Designing a minibinder against a Txe/YoeB family toxin

The target was a Txe/YoeB family addiction module toxin from an uncultured Succinatimonas species.

Target sequence: MMKIWSPKAWKDYENWIDTDIKTVKRINKLLKDIERCAPGSPTVGKAEKLKYSNQGLLSIRIDKKNRLIYRIEQEGLYIISCCGHYD

Starting binder sequence: QKIKKKEISSKNKNGAILYRVVVFPLSEGDPDDVWIRVEWDDDIDEDDLIDILKEIRDVVKELIEELKQ

Predicted complex (target, then binder):
Amino acid sequence: MMKIWSPKAWKDYENWIDTDIKTVKRINKLLKDIERCAPGSPTVGKAEKLKYSNQGLLSIRIDKKNRLIYRIEQEGLYIISCCGHYD
Amino acid sequence: QKIKKKEISSKNKNGAILYRVVVFPLSEGDPDDVWIRVEWDDDIDEDDLIDILKEIRDVVKELIEELKQ
């Protein structure tokens, strides 16, 4: 599956590469789980729709402070943010 | 609408794609709205992927600079 990163999401990811490899590995695992669409996966099953989004934006937990914000489209996985928390 | 983009691929010794990167502006006229499309080989080991991602990071920076020229 193709991954399409927003400018913010790529900047977040680069920053994790420079500062916290464990977080990069966690994000990579989340992306892999999302791409496989594994039924009954505890990771994919914890994704939540963002309250004010009509675009199908989903949020899944990276850690206590950070969420992965993404959208699935026919052409690929759009990654909107991977640093910070949105409710 | 004409979309300017820059791209590069990297291949392993056997000619199979290791990763592919495309950088492109989502809308014409906004140089800060550059999106990144990335594909990498799913069989890359988790630790090797970190090294590959550091290479991709450098490639993305170079492609964005080329896009602005």
């Amino acid at each position: 599956m193709m991954k399409i990163w927003s400018p913010k999401a790529w900047k977040d990811y680069e920053n994790w590469i420079d500062t916290d490899i464990k977080t990069v590995k966690r994000i990579n695992k989340l992306l892999k789980d999302i791409e496989r669409c594994a039924p009954g996966s505890p990771t994919v099953g914890k994704a939540e729709k963002l309250k004010y989004s009509n675009q199908g934006l989903l949020s899944i937990r990276i850690d206590k402070k950070n969420r992965l914000i993404y959208r699935i489209e026919q052409e690929g996985l759009y990654i909107i943010s991977c640093c910070g928390h949105y409710d | 609408q004409k979309i300017k983009k820059k791209e590069i691929s990297s291949k392993n010794k056997n000619g199979a794609i290791l990763y592919r990167v495309v950088v492109f502006p989502l809308s014409e006229g906004d140089p800060d709205d550059v999106w990144i499309r990335v594909e990498w080989d799913d069989d890359i080991d988790e630790d090797d992927l970190i090294d590959i991602l550091k290479e991709i990071r450098d490639v993305v920076k170079e492609l964005i600079e080329e896009l602005k020229q």

All structures and binding outcomes here were predicted by computer rather than measured.

Candidate 1. D42W replaced the binder's loop residue Asp42, which sat near the like-charged target Glu35. With this edit in place, the binder was predicted to underperform the running best, then the starting design. Trp42 packed against target Asn28, Leu31, Lys32 and Glu35 and hydrogen-bonded to Glu35, so the contacts did not explain the loss.

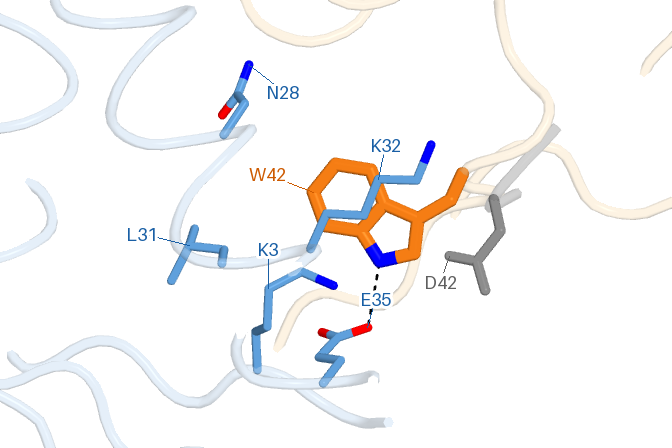
D42W near target Asn28, Leu31, Lys32 and Glu35, with the old side chain gray, the new one orange and target residues blue. In every panel, a dashed line is a polar contact in that particular model; the text counts only contacts that most of the models share.

Candidate 2. L53I changed a residue in the binder's helix that rested against target Tyr13. The variant was predicted to bind about as well as the running best and was not kept. Ile53 reached both Tyr13 and Ile17, while binder Val38 lost target Trp10. A similarly sized hydrophobic side chain apparently served just as well.

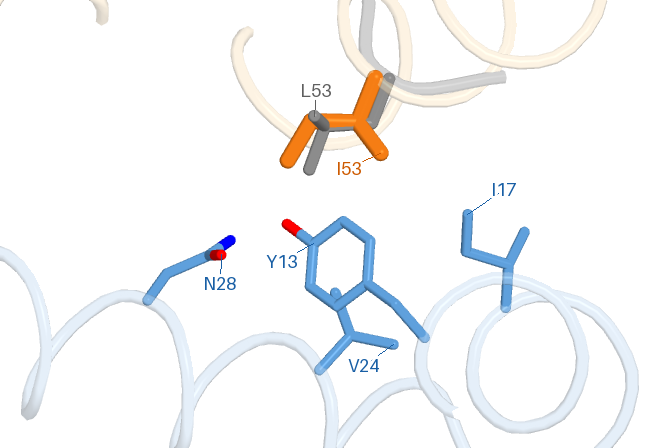
L53I beside target Tyr13 and Ile17.

Candidate 3. D33L, W40F, D47I and L49A came together. In the binder's loops, Asp33 had grazed target Pro7 and Trp40 had packed against Lys3; in its helix, Asp47 had formed a salt bridge with Lys25 and Leu49 had brushed Asn28. The predicted grip was far weaker than the running best's. The salt bridge vanished, Phe40 and Ala49 made no steady contact, and binder Ile50 lost target Val24 and Lys25. These losses may have added up.

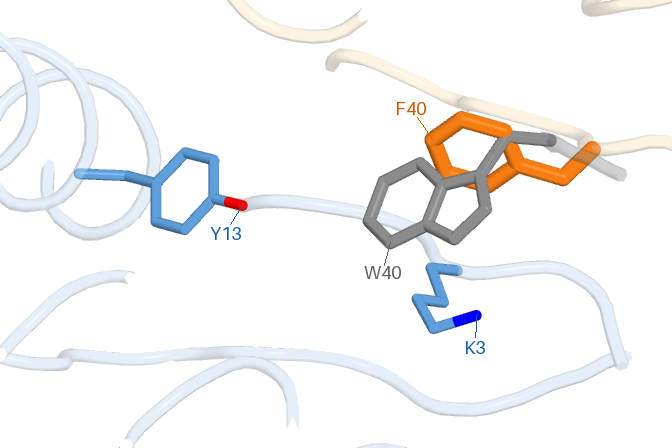
W40F with target Lys3 and Tyr13.

Candidate 4. W35N replaced a tryptophan on the binder's third strand that lay against target Ile4, Trp5, Ser6, Pro7, Tyr78 and Ile80. Against the running best, the computed outcome was a loss. Asn35 only skimmed Ile4 and Trp5, suggesting that a small polar side chain could not cover this broad, largely hydrophobic patch.

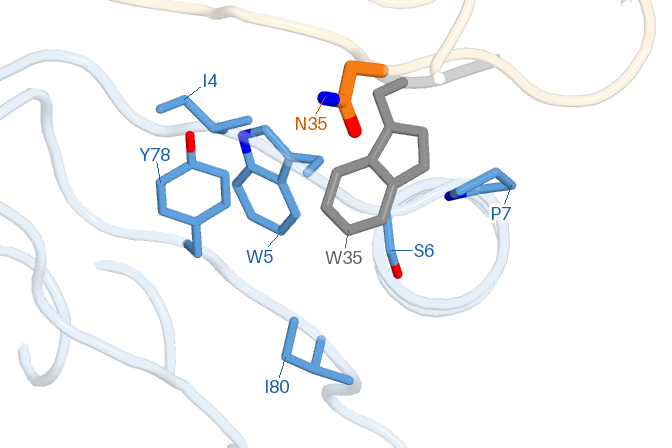
W35N among target Ile4, Trp5, Pro7, Tyr78 and Ile80.

Candidate 5. R37K, D41S, K61R and L67V were combined. Binder Arg37, on the third strand, had packed against target Met2 and Ile4, and Lys61, on the helix, had grazed Glu14; Asp41 and Leu67 had no steady contacts. The variant was predicted to associate less readily than the running best. Lys37 kept its partners and Arg61 formed a salt bridge with Glu14, but binder Glu46 and Asp47 lost target Lys25. No single edit could be blamed.

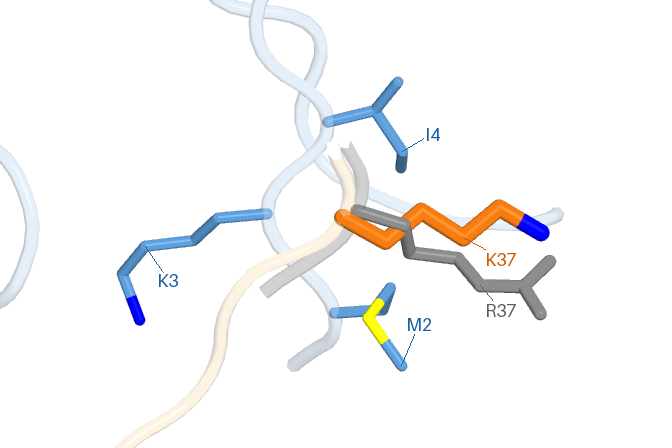
R37K beside target Met2, Lys3 and Ile4.

Candidate 6. The edits were I36V, W40Y, K54F and K61R. Binder Ile36 had paired backbones with target Trp5 and touched Trp10, Trp40 had rested on Lys3, Lys54 on Ile17, and Lys61 had grazed Glu14. The variant was expected to bind more avidly and became the running best, carrying all four edits forward. Val36 preserved both contacts, Tyr40 added a hydrogen bond to Lys3, Phe54 covered Ile17 and Ile21, and Arg61 formed salt bridges with Glu14 and Asp18. Matching hydrophobic surfaces and opposite charges plausibly helped, though no edit was isolated.

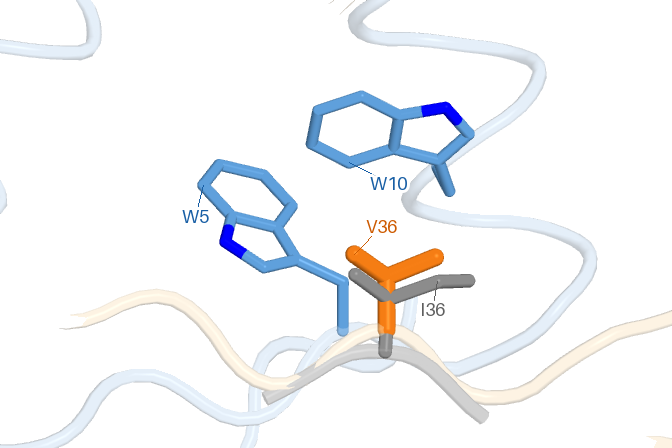
I36V beside target Trp5 and Trp10.

Candidate 7. V34L enlarged a binder strand residue that lightly touched target Trp5, Ser6 and Pro7. With it in place, the binder matched the running best in the prediction and was set aside. Leu34 only grazed Pro7, and small gains and losses elsewhere seemed to cancel.

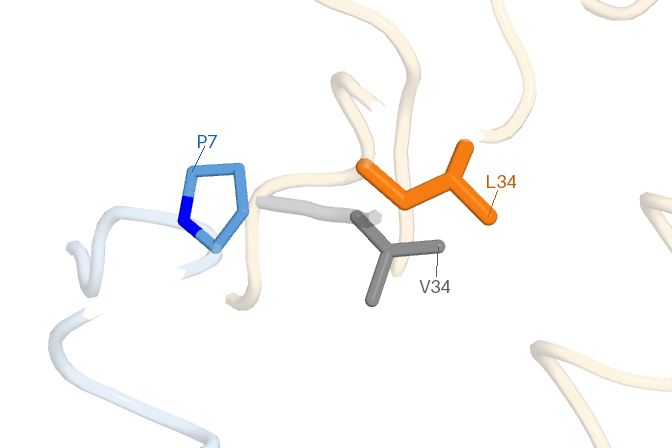
V34L near target Pro7.

Candidate 8. V38S altered a binder strand residue whose backbone hydrogen-bonded to that of target Lys3. The variant was predicted to bind worse than the running best. Ser38 kept that bond and added one to Trp5, so the contacts offered no clear explanation. Serine's weaker preference for strands, or its polarity beside the target's tryptophans, may have mattered.

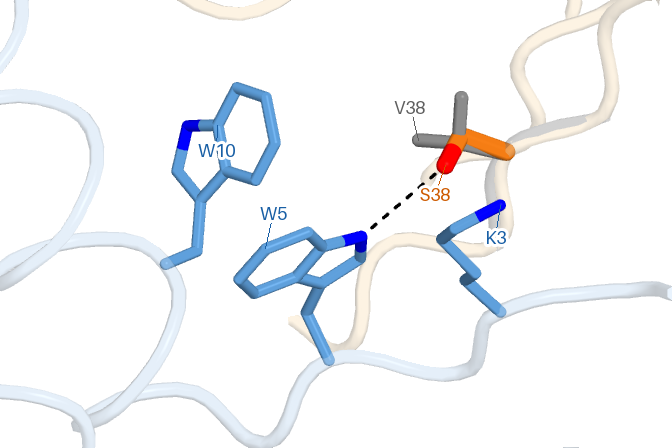
V38S with target Lys3, Trp5 and Trp10.

Candidate 9. D42E lengthened binder Asp42, which now hydrogen-bonded to the backbone of target Met1 while remaining near Glu35. The modelled grip was about as firm as the running best's, and the edit was dropped. Glu42 kept the bond and packed against Met1, but its charge stayed near Glu35, so the chemistry changed little.

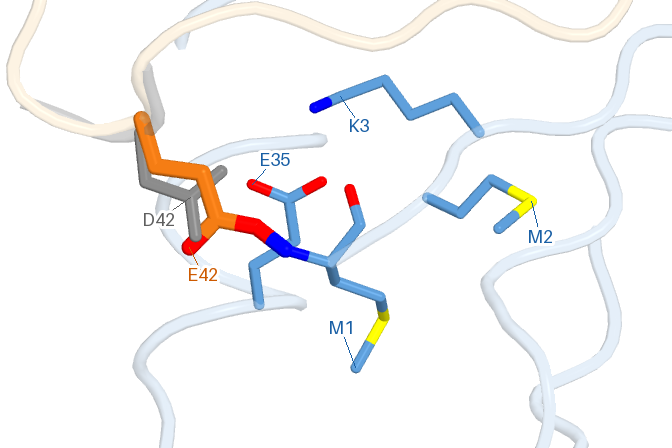
D42E near target Met1 and Glu35.

Candidate 10. R37S shortened the binder side chain lying across target Met2 and Ile4. The predicted outcome was a wash, leaving the running best unchanged. Ser37 only brushed Met2, Lys3 and Ile4, which suggested that arginine's packing there contributed little.

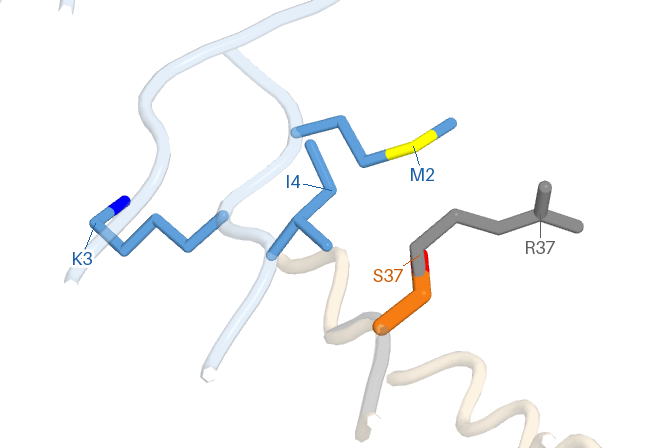
R37S beside target Met2, Lys3 and Ile4.

Candidate 11. D33Y, W35Y, D42I and D47W were made together. Binder Asp33 had touched target Pro7 and formed a salt bridge with Lys11, Trp35 had covered Ile4 through Pro7 and Tyr78, Asp42 had bonded to Met1, and Asp47 had grazed Lys25. The variant was predicted to associate far less readily than the running best. It had no reliable modelled placement on the target, so new contacts could not be read or the cause assigned.

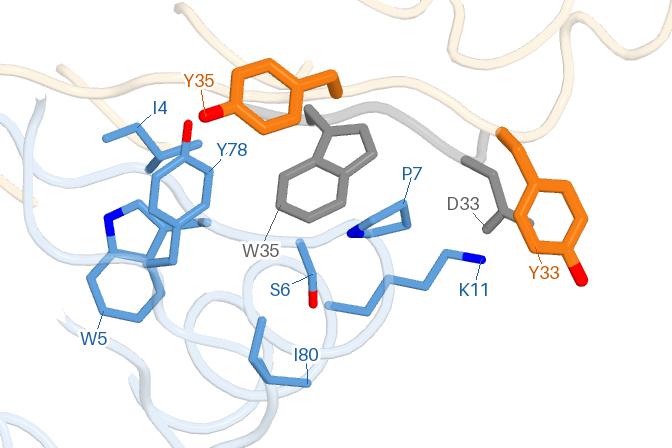
W35Y and D33Y, overlaid on the earlier design's pose, with target Ile4, Trp5, Pro7, Lys11 and Tyr78.

Candidate 12. This combined D32L, V36S, R37E and R57N. Binder Asp32 had brushed target Lys11, Val36 had touched Trp10, Arg37 had lain across Met2 and Ile4, and Arg57, on the helix, had contacted Glu14 and Ile17 and formed a salt bridge with Asp18. The variant was expected to bind far less avidly than the running best. Ser36 kept its backbone bond to Trp5 but lost Trp10, and Glu37 lost Ile4. Asn57 hydrogen-bonded to Trp10 but gave up Ile17 and Asp18. Losing both hydrophobic packing and a charge pair was a plausible cause.

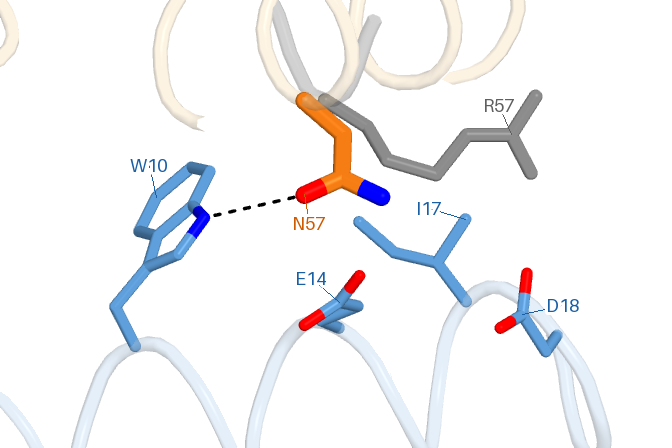
R57N with target Trp10, Glu14, Ile17 and Asp18.

Candidate 13. K11Y changed the binder's own Lys11, on its first strand, which had no steady target contact. With this edit in place, the binder was predicted to outperform the running best and took its place. Tyr11 made no steady contact either, so the interface did not explain the gain. Tyrosine suits strands and may have steadied the binder's fold.

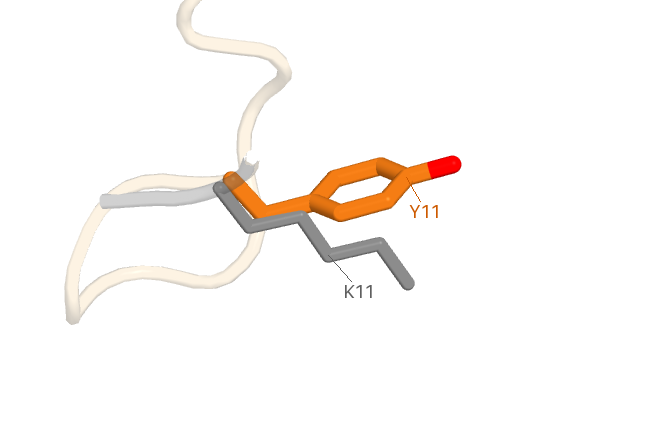
K11Y, with no target residue close enough to draw.

Candidate 14. V34F, W35I, E39I and R57Y came together. Binder Val34 had skimmed target Trp5 through Pro7, Trp35 had covered the patch around Ile4 and Tyr78, Glu39 had touched Met2, and Arg57 had paired with Asp18. The variant was predicted to bind far worse than the running best. Phe34 and Ile39 changed little, but Ile35 only grazed Ile4 and Trp5, and Tyr57 traded the salt bridge for a hydrogen bond. The shrunken contact at position 35 echoed W35N, hinting that hydrophobicity without a large ring was insufficient.

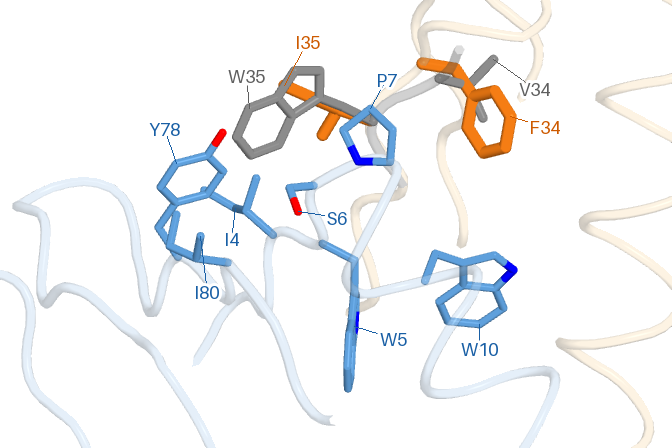
W35I and V34F with target Ile4, Trp5, Pro7 and Tyr78.

Candidate 15. The edits were V36M, D47Q, L53W and R57K. Binder Val36 had contacted target Trp5 and Trp10, Asp47 had grazed Lys25, Leu53 had rested on Tyr13, and Arg57 had reached Glu14, Ile17 and Asp18. The computed grip was far weaker than the running best's. Met36 added packing on Trp5, and Trp53 spread across Trp5, Trp10, Tyr13 and Ile17, yet Lys57 kept only Glu14, and binder Arg61 also lost Asp18. The added bulk may have displaced the helix, or lysine may have replaced arginine poorly.

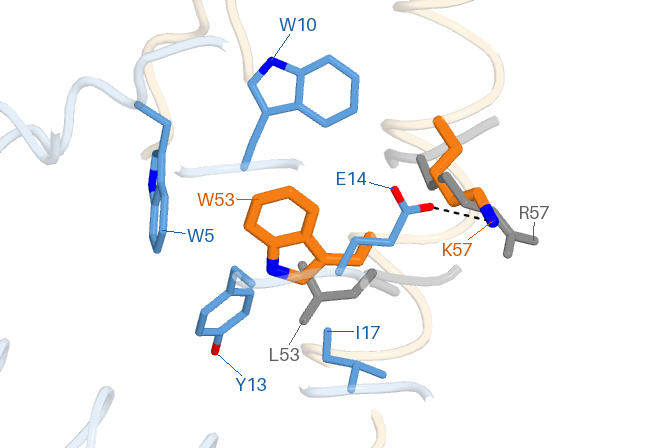
L53W and R57K, with the old binder overlaid on the new pose, near target Trp5, Trp10, Tyr13, Glu14 and Ile17.

Candidate 16. V34T, R37E, L53F and F54M were combined. Binder Val34 had skimmed target Trp5 through Pro7, Arg37 had touched Met2 and Ile4, Leu53 had met Tyr13, and Phe54 had covered Ile17 and Ile21. Against the running best, the predicted outcome was a large loss. Glu37 kept its partners and Phe53 added Trp10, but Met54 lost Ile21, and binder contacts with target Pro7 and Met1 thinned. Crowding at position 53 or reduced coverage at 54 could have contributed.

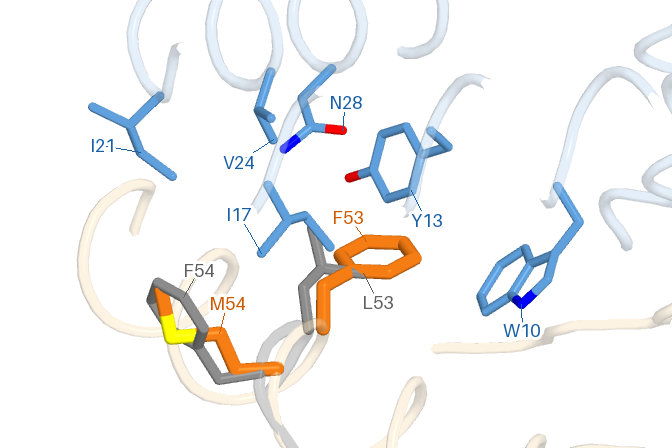
L53F and F54M with target Trp10, Tyr13, Ile17 and Ile21.

The best design overall was candidate 13, carrying K11Y, I36V, W40Y, K54F and K61R. It had a confidently modelled interface and was predicted to bind better than the start.

Final binder sequence: QKIKKKEISSYNKNGAILYRVVVFPLSEGDPDDVWVRVEYDDDIDEDDLIDILFEIRDVVRELIEELKQ

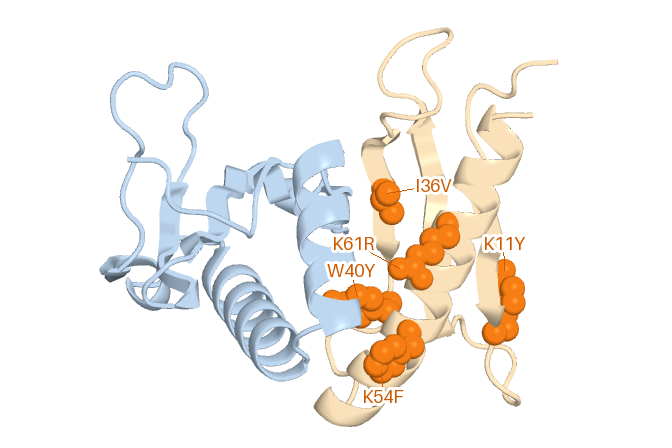
The final complex, with the target pale blue, the binder pale orange and side chains differing from the start as orange spheres.

The predictions favored a binder that engaged this target with both a strand and a helix. On the strand, they favored Trp35 over the target patch around Ile4 and Tyr78, and small hydrophobic residues at positions 36 and 38, whose backbones paired with target Trp5 and Lys3. On the helix, they favored leucine or isoleucine at 53 against target Tyr13, Phe54 over Ile17 and Ile21, and Arg57 and Arg61 facing acidic Glu14 and Asp18. Support for binder Val36, Tyr40, Phe54 and both arginines came only from combined edits, while Tyr11 improved predicted binding without steady target contact.

In the predictions, the binder tolerated leucine at 34, serine at 37 and glutamate at 42. They argued against shrinking its Trp35 or placing serine at 38 or tryptophan at 42, and, less certainly, against replacing Arg57, putting an aromatic at 53 or making 37 acidic. Extra contacts alone did not reliably improve predicted binding.